Binder design against the antibiotic biosynthesis monooxygenase of Planosporangium mesophilum

Target sequence: MTGVTTPTGRDHDLLTIIAALRAKPGKEQQLRQAAEAVVEPTRHEEGCIAYHLHQAIDDPTVFYFYENWAGPEALDAHMKTPHFQNFVATANDLLAGPIDIQRLRRIT

Starting binder sequence: SKVERVVERFKRFLRYFRARNGKSPKADEFIERIEKRLREVLHHHDDDDDDDDVEKIFKKAFAEFQMFMIKAQLSQ

The two are predicted to dock like this:
Amino acid sequence: MTGVTTPTGRDHDLLTIIAALRAKPGKEQQLRQAAEAVVEPTRHEEGCIAYHLHQAIDDPTVFYFYENWAGPEALDAHMKTPHFQNFVATANDLLAGPIDIQRLRRIT
Amino acid sequence: SKVERVVERFKRFLRYFRARNGKSPKADEFIERIEKRLREVLHHHDDDDDDDDVEKIFKKAFAEFQMFMIKAQLSQ
Repeated sequence: MTGVTTPTGRDHDLLTIIAALRAKPGKEQQLRQAAEAVVEPTRHEEGCIAYHLHQAIDDPTVFYFYENWAGPEALDAHMKTPHFQNFVATANDLLAGPIDIQRLRRIT
Repeated sequence: SKVERVVERFKRFLRYFRARNGKSPKADEFIERIEKRLREVLHHHDDDDDDDDVEKIFKKAFAEFQMFMIKAQLSQ
């Protein structure tokens, strides 16, 4: 094959990410502030369709990003942005462990 | 030693990760790379032998570990 054929505009090309973050005890507010700061710059990225921060109702140390991306190329670009890299650098002192990432394909 | 303390802290994270996600041969390779880099950094900074140096080394190694784990989970 000499080229790449892009499928015509269908919603099931979306890449959904659920990223779970767990703050160290006592670092919840600081992690929340760092995570909030990355939301607006991320929403301005080409290929970012949805980007929302959540806190678990029953556990204040647990946060989730719910994300929809136009495709894996947009997500690769996101990981190279200064705001994403700054978030990871800041969060390293605040997180109890690795960020847990789930990749999802929307069915409906 | 400082290197061993930092490596043991990473091994604790890996135990939590493995319990949640199963075995990860890539994580063992990452630990070896981190240990190598930590030994290089400590060799250059052994004039200042306090706990603050261990925390700085851990912070840098944890950032690399975090990016490794993010990329591994996004791969397939």

All structures and binding effects here are computed predictions, and only experiments could confirm them.

1. Q: Binder I70 rests on target F84 and I101, and binder L74 on target L75, M79, I101 and R103. What does I70→V + L74→I do? A: Predicted binding is about the same, so the starting design stays. V70 shifts to target I99, while I74 keeps L75 and M79 and forms a backbone hydrogen bond to R103. This greasy patch seems to tolerate modest changes among aliphatic side chains.

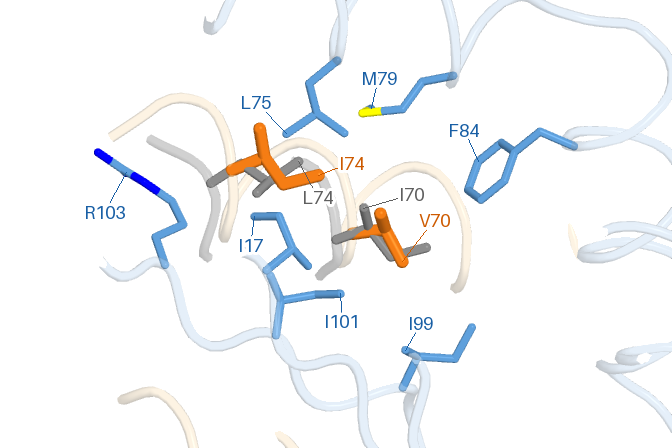
I70→V + L74→I, with old side chains gray, new ones orange and target residues, including M79, F84 and I101, blue. Throughout, dashed lines are the polar contacts of just the one model drawn; the text follows the consensus of the predictions, so the two can differ.

2. Q: Binder A63 only grazes target N92, while binder Q66 lies against target P98 and I99 and hydrogen-bonds to the I99 backbone. How does A63→Q + Q66→Y fare? A: Predicted affinity falls, and no reliable bound structure emerges. Tyrosine may be unable to reproduce the glutamine's hydrogen bond, though either replacement could be responsible.

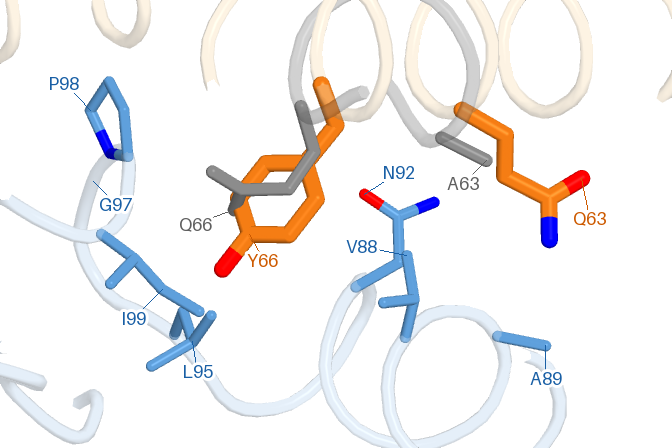
A63→Q + Q66→Y near target N92, P98 and I99.

3. Q: Binder R20 forms a salt bridge with target D100, binder F65 touches target P98, and binder Q73 hydrogen-bonds to the backbone of target I99 and I101. What follows from R20→L + F65→Y + Q73→K? A: Predicted binding is weaker, with the binder's placement uncertain. Leucine cannot pair with a charge, and lysine cannot both donate and accept hydrogen bonds as an amide does, so two polar anchors may be lost.

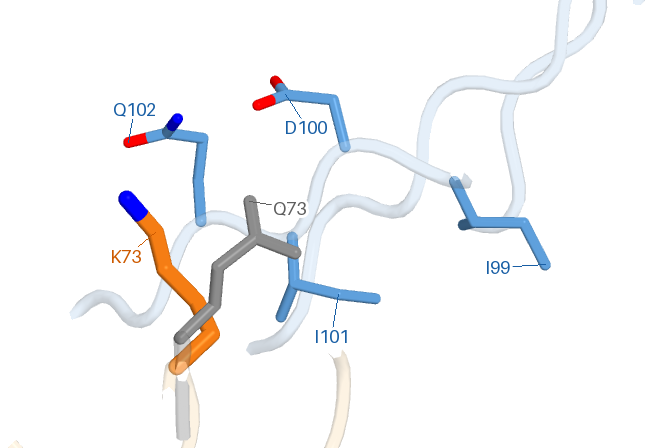
Q73→K beside target I99, D100 and I101.

4. Q: Binder Q66 bonds to the target's I99 backbone, and binder L74 sits among target L75, M79, I101 and R103. What is the effect of Q66→V + L74→Y? A: Predicted affinity drops, and the modelled complex is too uncertain to show contacts. Valine has no side-chain hydrogen bond to offer, and tyrosine may crowd the leucine's site.

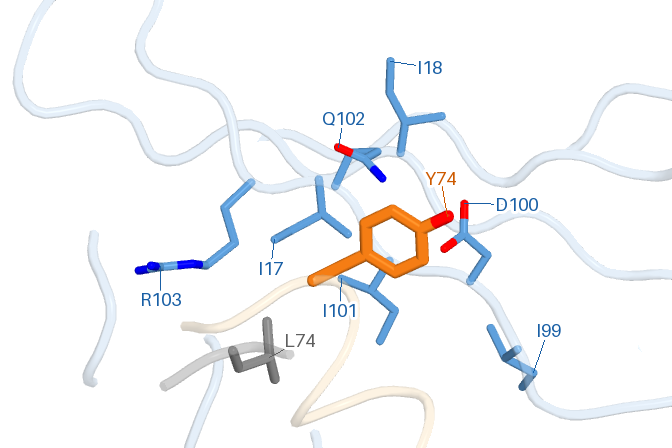
L74→Y, laid onto the earlier design's pose, near target I17, I101 and R103.

5. Q: Binder R9 has no lasting contact with the target, and binder A63 just brushes target N92. What happens with R9→N + A63→K? A: Predicted affinity rises sharply, and this becomes the best design so far. N9 hydrogen-bonds to target K24, while K63 lies along target Q85 and A89 and hydrogen-bonds to Q85. Binder F13 also gains target L95, though a few contacts elsewhere lapse. Removing a positive charge near K24 and reaching the target's helix with a longer side chain could both contribute.

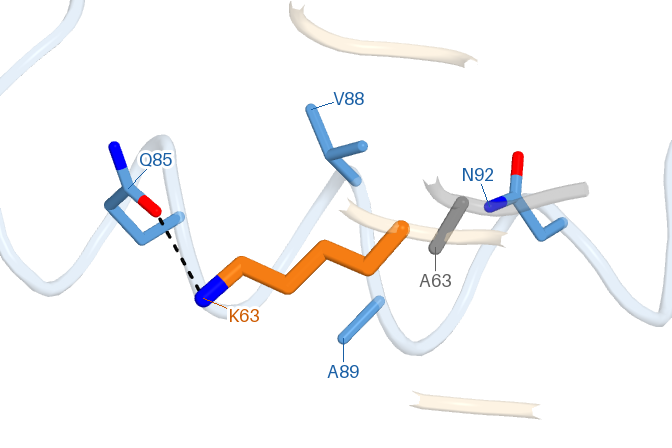
A63→K beside target Q85, V88, A89 and N92.

6. Q: Binder F13 covers target L95, A96, G97 and P98, and binder F62 leans on target N92. What does F13→I + F62→M bring? A: Predicted binding is much weaker. I13 reaches only P98, and M62 keeps a backbone hydrogen bond to N92 but loses the packing. Broad, flat rings probably cover this surface better than narrower chains.

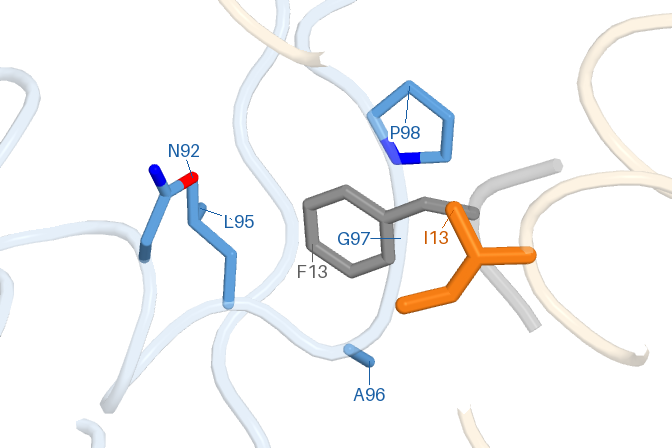
F13→I at the target loop from L95 to P98.

7. Q: Binder K71 touches target M79, binder L74 fills the patch around target M79 and I101, and binder S75 skims target R103. How does K71→R + L74→F + S75→A compare? A: Predicted affinity falls. R71 and A75 behave like their predecessors, and F74 keeps the leucine's contacts while adding target I17. The contacts do not explain the decline, which shows that touching more need not help.

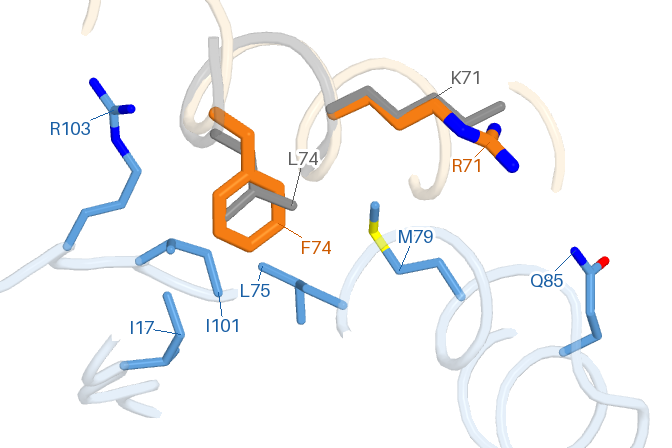
K71→R + L74→F near target I17, L75, M79 and I101.

8. Q: Binder R20 pairs with target D100, binder I70 rests on target M79 and I101, and binder Q73 bonds to the target's I99 and I101 backbone. What comes of R20→N + I70→M + Q73→Y? A: Predicted affinity falls steeply, leaving no dependable binding mode. As in round 3, the positive charge at 20 and the amide at 73 go together, a likely cause, although M70 may share the blame.

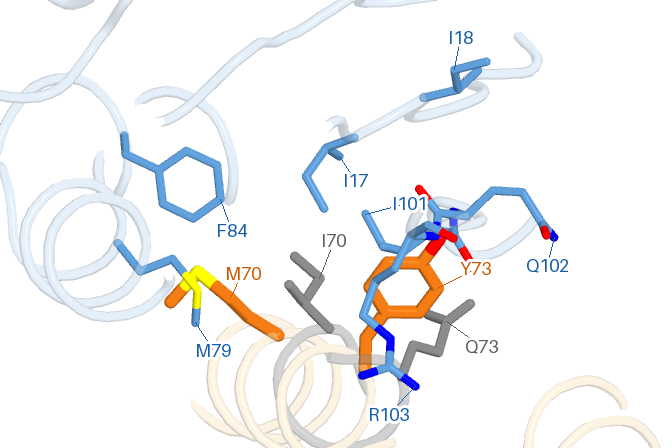
I70→M + Q73→Y, laid onto the earlier design's pose, near target M79, F84 and I101.

9. Q: Binder N9 hydrogen-bonds to target K24, and binder Q73 to the backbone of target I99 and I101. What does N9→E + Q73→V do? A: Predicted binding is far weaker, and the binder cannot be placed with confidence. Glutamate could in principle pair with K24, so suspicion falls more on valine, which cannot make the glutamine's side-chain bonds.

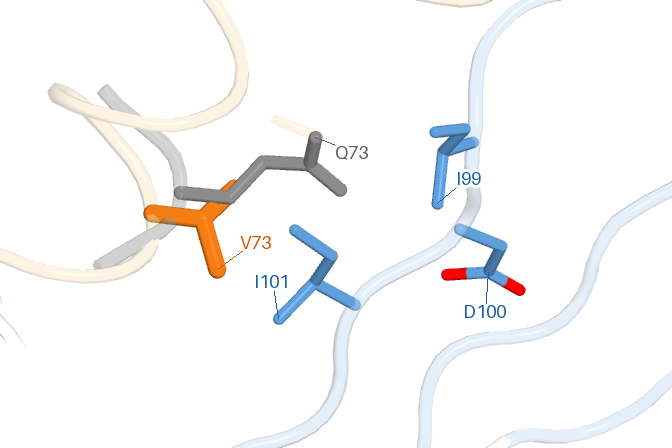
Q73→V beside target I99, D100 and I101.

10. Q: Binder N9 bonds to target K24, binder K63 to target Q85, and binder Q66 to target N92 and the I99 backbone. What is the result of N9→V + K63→R + Q66→K? A: There is a large fall in predicted affinity, with no trustworthy structure. Three hydrogen-bonding side chains change at once, so the cost cannot be assigned, even though K63→R preserves the charge.

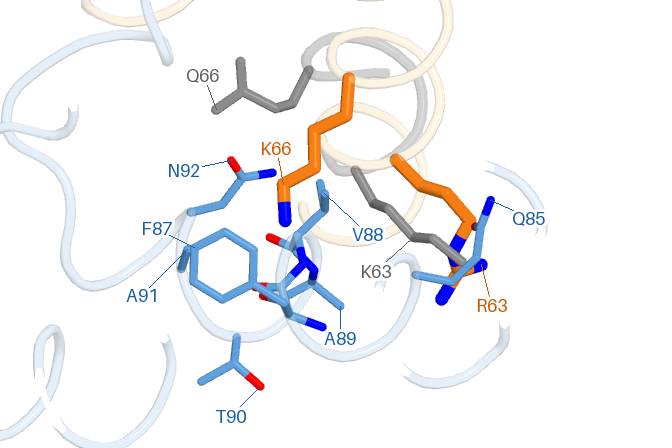
K63→R + Q66→K, laid onto the earlier design's pose, near target Q85, V88 and N92.

11. Q: Binder Q66 nestles among target V88, N92 and I99, bonding to the last two, and binder K71 lies on target M79. How does Q66→L + K71→N fare? A: Predicted binding weakens. L66 touches only V88, and the shorter N71 hardly reaches M79. Leucine is close to glutamine in size, which suggests that the missing amide matters, though lost packing may count too.

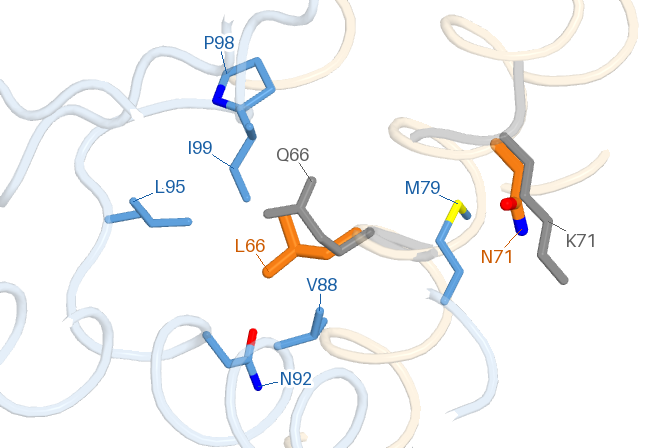
Q66→L + K71→N near target M79, V88, N92 and I99.

12. Q: Binder R20 makes the salt bridge to target D100, and binder M67 sits against target F84 and V88. What follows from R20→A + M67→Y? A: Predicted affinity falls a long way, and the binder's position becomes unclear. Alanine gives up the charge pair, and tyrosine may be too bulky for the methionine's place.

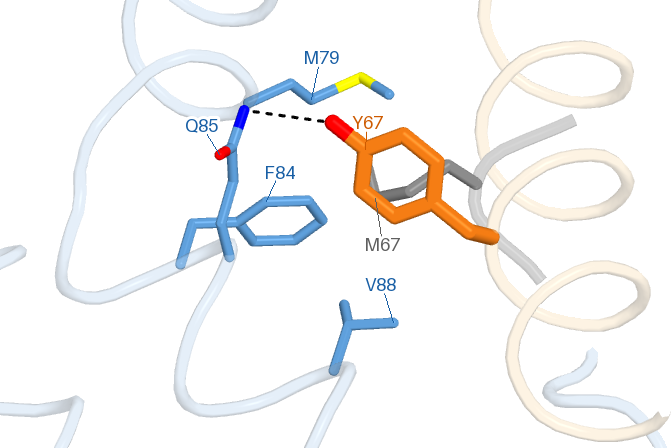
M67→Y near target M79, F84 and V88.

13. Q: Binder F62 leans on target N92, binder Q66 bonds to target N92 and I99, and binder Q76 makes a backbone hydrogen bond to target R103. What does F62→S + Q66→L + Q76→W bring? A: Predicted binding is weaker. S62 hydrogen-bonds to N92, W76 keeps the backbone bond, and L66 touches target V88, N92, L95 and I99, while binder F13 slips off target L95 and A96. Even a well-packed leucine seems not to make up for the amide, though the lost F62 ring may also matter.

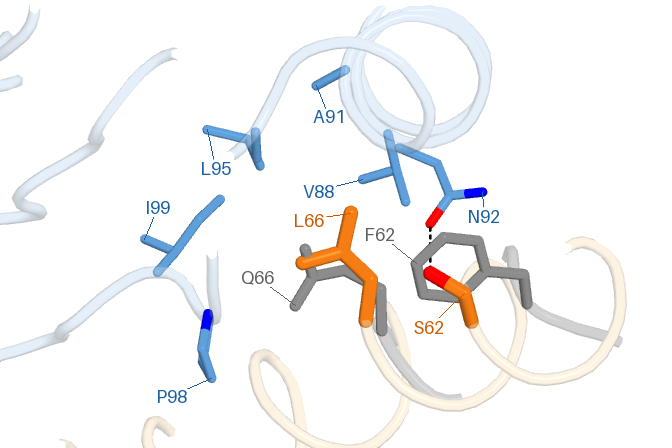
F62→S + Q66→L near target V88, N92, L95 and I99.

14. Q: Binder F13 spans the target loop from L95 to P98, and binder Q66 bridges target N92 and I99. What happens with F13→L + Q66→M? A: Predicted affinity declines. L13 touches only G97, M66 meets target V88 and P98 without hydrogen bonds, and binder R20 loses its salt bridge to target D100. Reduced coverage and missing polar anchors are both plausible causes.

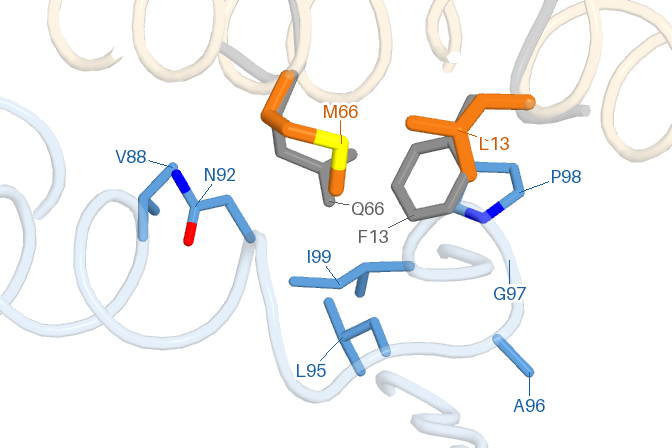
F13→L + Q66→M near target V88, G97, P98 and I99.

15. Q: Binder R20 both touches and pairs with target D100, and binder M67 contacts target F84 and V88. What is the effect of R20→K + M67→I? A: Predicted binding is stronger, making this the best design so far. K20 keeps the salt bridge, I67 keeps both partners, and binder K63 gains target V88, while binder F13 lets go of target A96. Each replacement preserves the chemistry of its site. The less flexible isoleucine may cost less to fix in place, but the contacts do not settle which change helps.

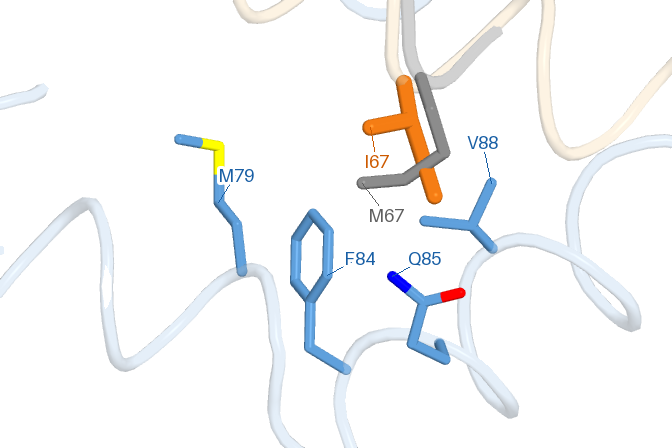
M67→I near target F84, Q85 and V88.

16. Q: Binder Y16 lies on target G97 and P98, while binder K23 and I57 make no consistent contact with the target. How does Y16→I + K23→D + I57→A compare? A: Predicted affinity rises, and all three replacements are carried forward. I16 touches only P98, and D23 and A57 still have no steady partner. No new contact explains the gain, which might come from the binder's own fold or charge.

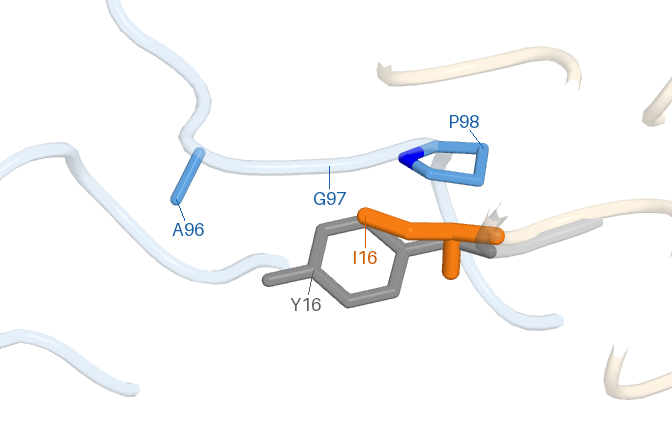
Y16→I beside target A96, G97 and P98.

17. Q: Binder R12 hydrogen-bonds to the backbone of target A96 but sits near the like charge of target K24, and binder F62 rests on target N92. What does R12→E + F62→H do? A: Predicted binding is weaker. H62 keeps its N92 contacts, but E12 finds no steady partner despite the charge reversal. Binder N9 also loses target K24, and binder K59 loses a salt bridge to target D93. The arginine's hydrogen bond may be worth more than its repulsion costs.

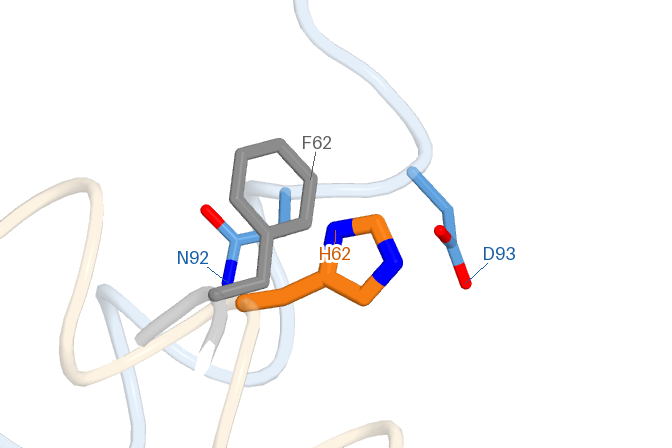
F62→H beside target N92 and D93.

18. Q: Binder R12 bonds to target A96, and binder F13 covers target L95, G97 and P98. What comes of R12→V + F13→I? A: Predicted affinity falls sharply. V12 has no stable contact, I13 holds only P98, and binder N9 again loses target K24. Both rounds containing F13→I show large losses, which points to the ring's importance without isolating it.

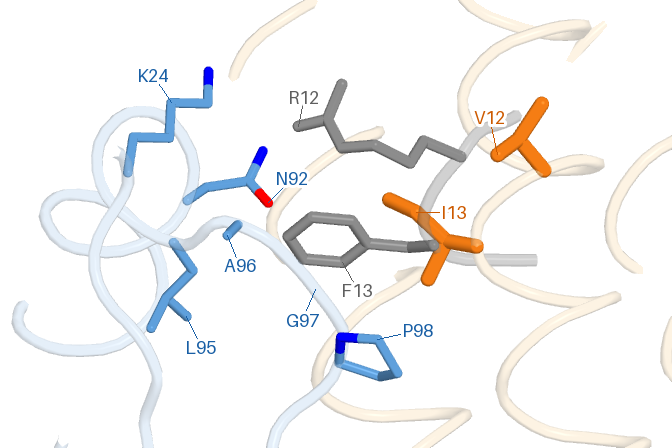
R12→V + F13→I near target K24 and the loop from L95 to P98.

19. Q: Binder R12 bonds to target A96, binder D46 lies in a loop with no regular target contact, and binder F62 leans on target N92. How does R12→E + D46→E + F62→H fare? A: Predicted binding weakens. Neither glutamate engages the target steadily, H62 keeps only its packing on N92, and the links to target K24 and D93 vanish as in round 17. Adding D46→E evidently does not rescue the other two replacements.

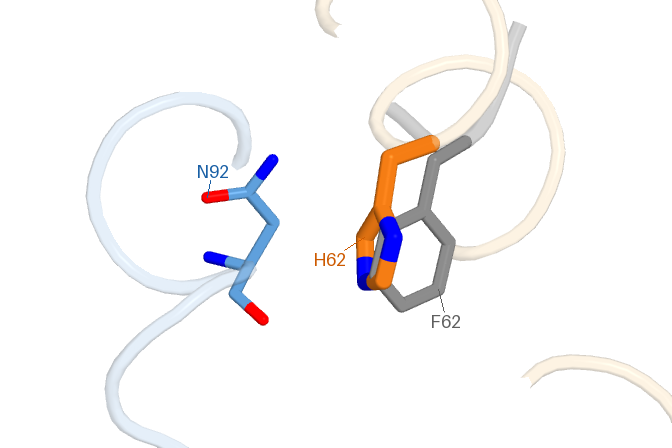
F62→H beside target N92.

The best design overall comes from round 16 and carries R9→N + Y16→I + R20→K + K23→D + I57→A + A63→K + M67→I. Its predicted binding is much stronger than that of the starting design, and its interface is modelled with confidence.

Final binder sequence: SKVERVVENFKRFLRIFRAKNGDSPKADEFIERIEKRLREVLHHHDDDDDDDDVEKAFKKAFKEFQIFMIKAQLSQ

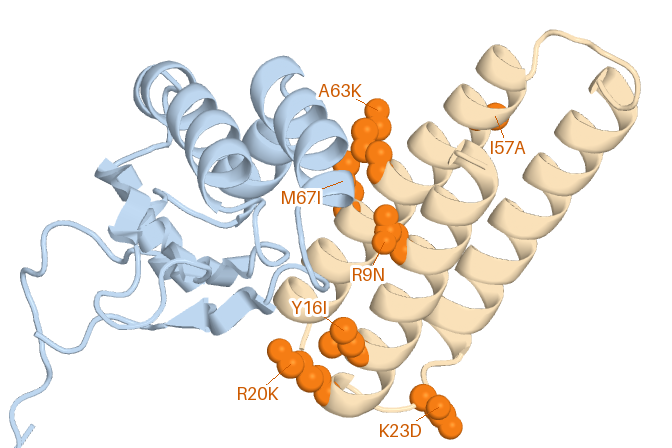
The whole final complex, with the target pale blue, the binder pale orange and side chains that differ from the start as orange spheres.

The predictions favor a binder that grips this target with two helices, though the replacements always came in groups, so single-position preferences are inferences. On the first helix, they favor phenylalanine at 13 over the target's L95 to P98 loop, a positive residue at 20 for target D100, asparagine at 9 for target K24, and arginine at 12 for the target's A96 backbone.

On the third helix, they favor glutamines at 66 and 73, whose amides bond to the exposed backbone of target I99 and I101. Aliphatic side chains at 67, 70 and 74 suit the hydrophobic surface of target L75, M79, F84, V88 and I101. Phenylalanine at 62 rests on target N92, and lysines at 59, 63 and 71 reach target D93, Q85 and M79, respectively.

The changes to avoid are those that accompany weaker predicted binding: replacing either glutamine, removing the charge at 20 or the arginine at 12, giving up phenylalanine at 13 or 62, and putting aromatic rings at 67 or 74.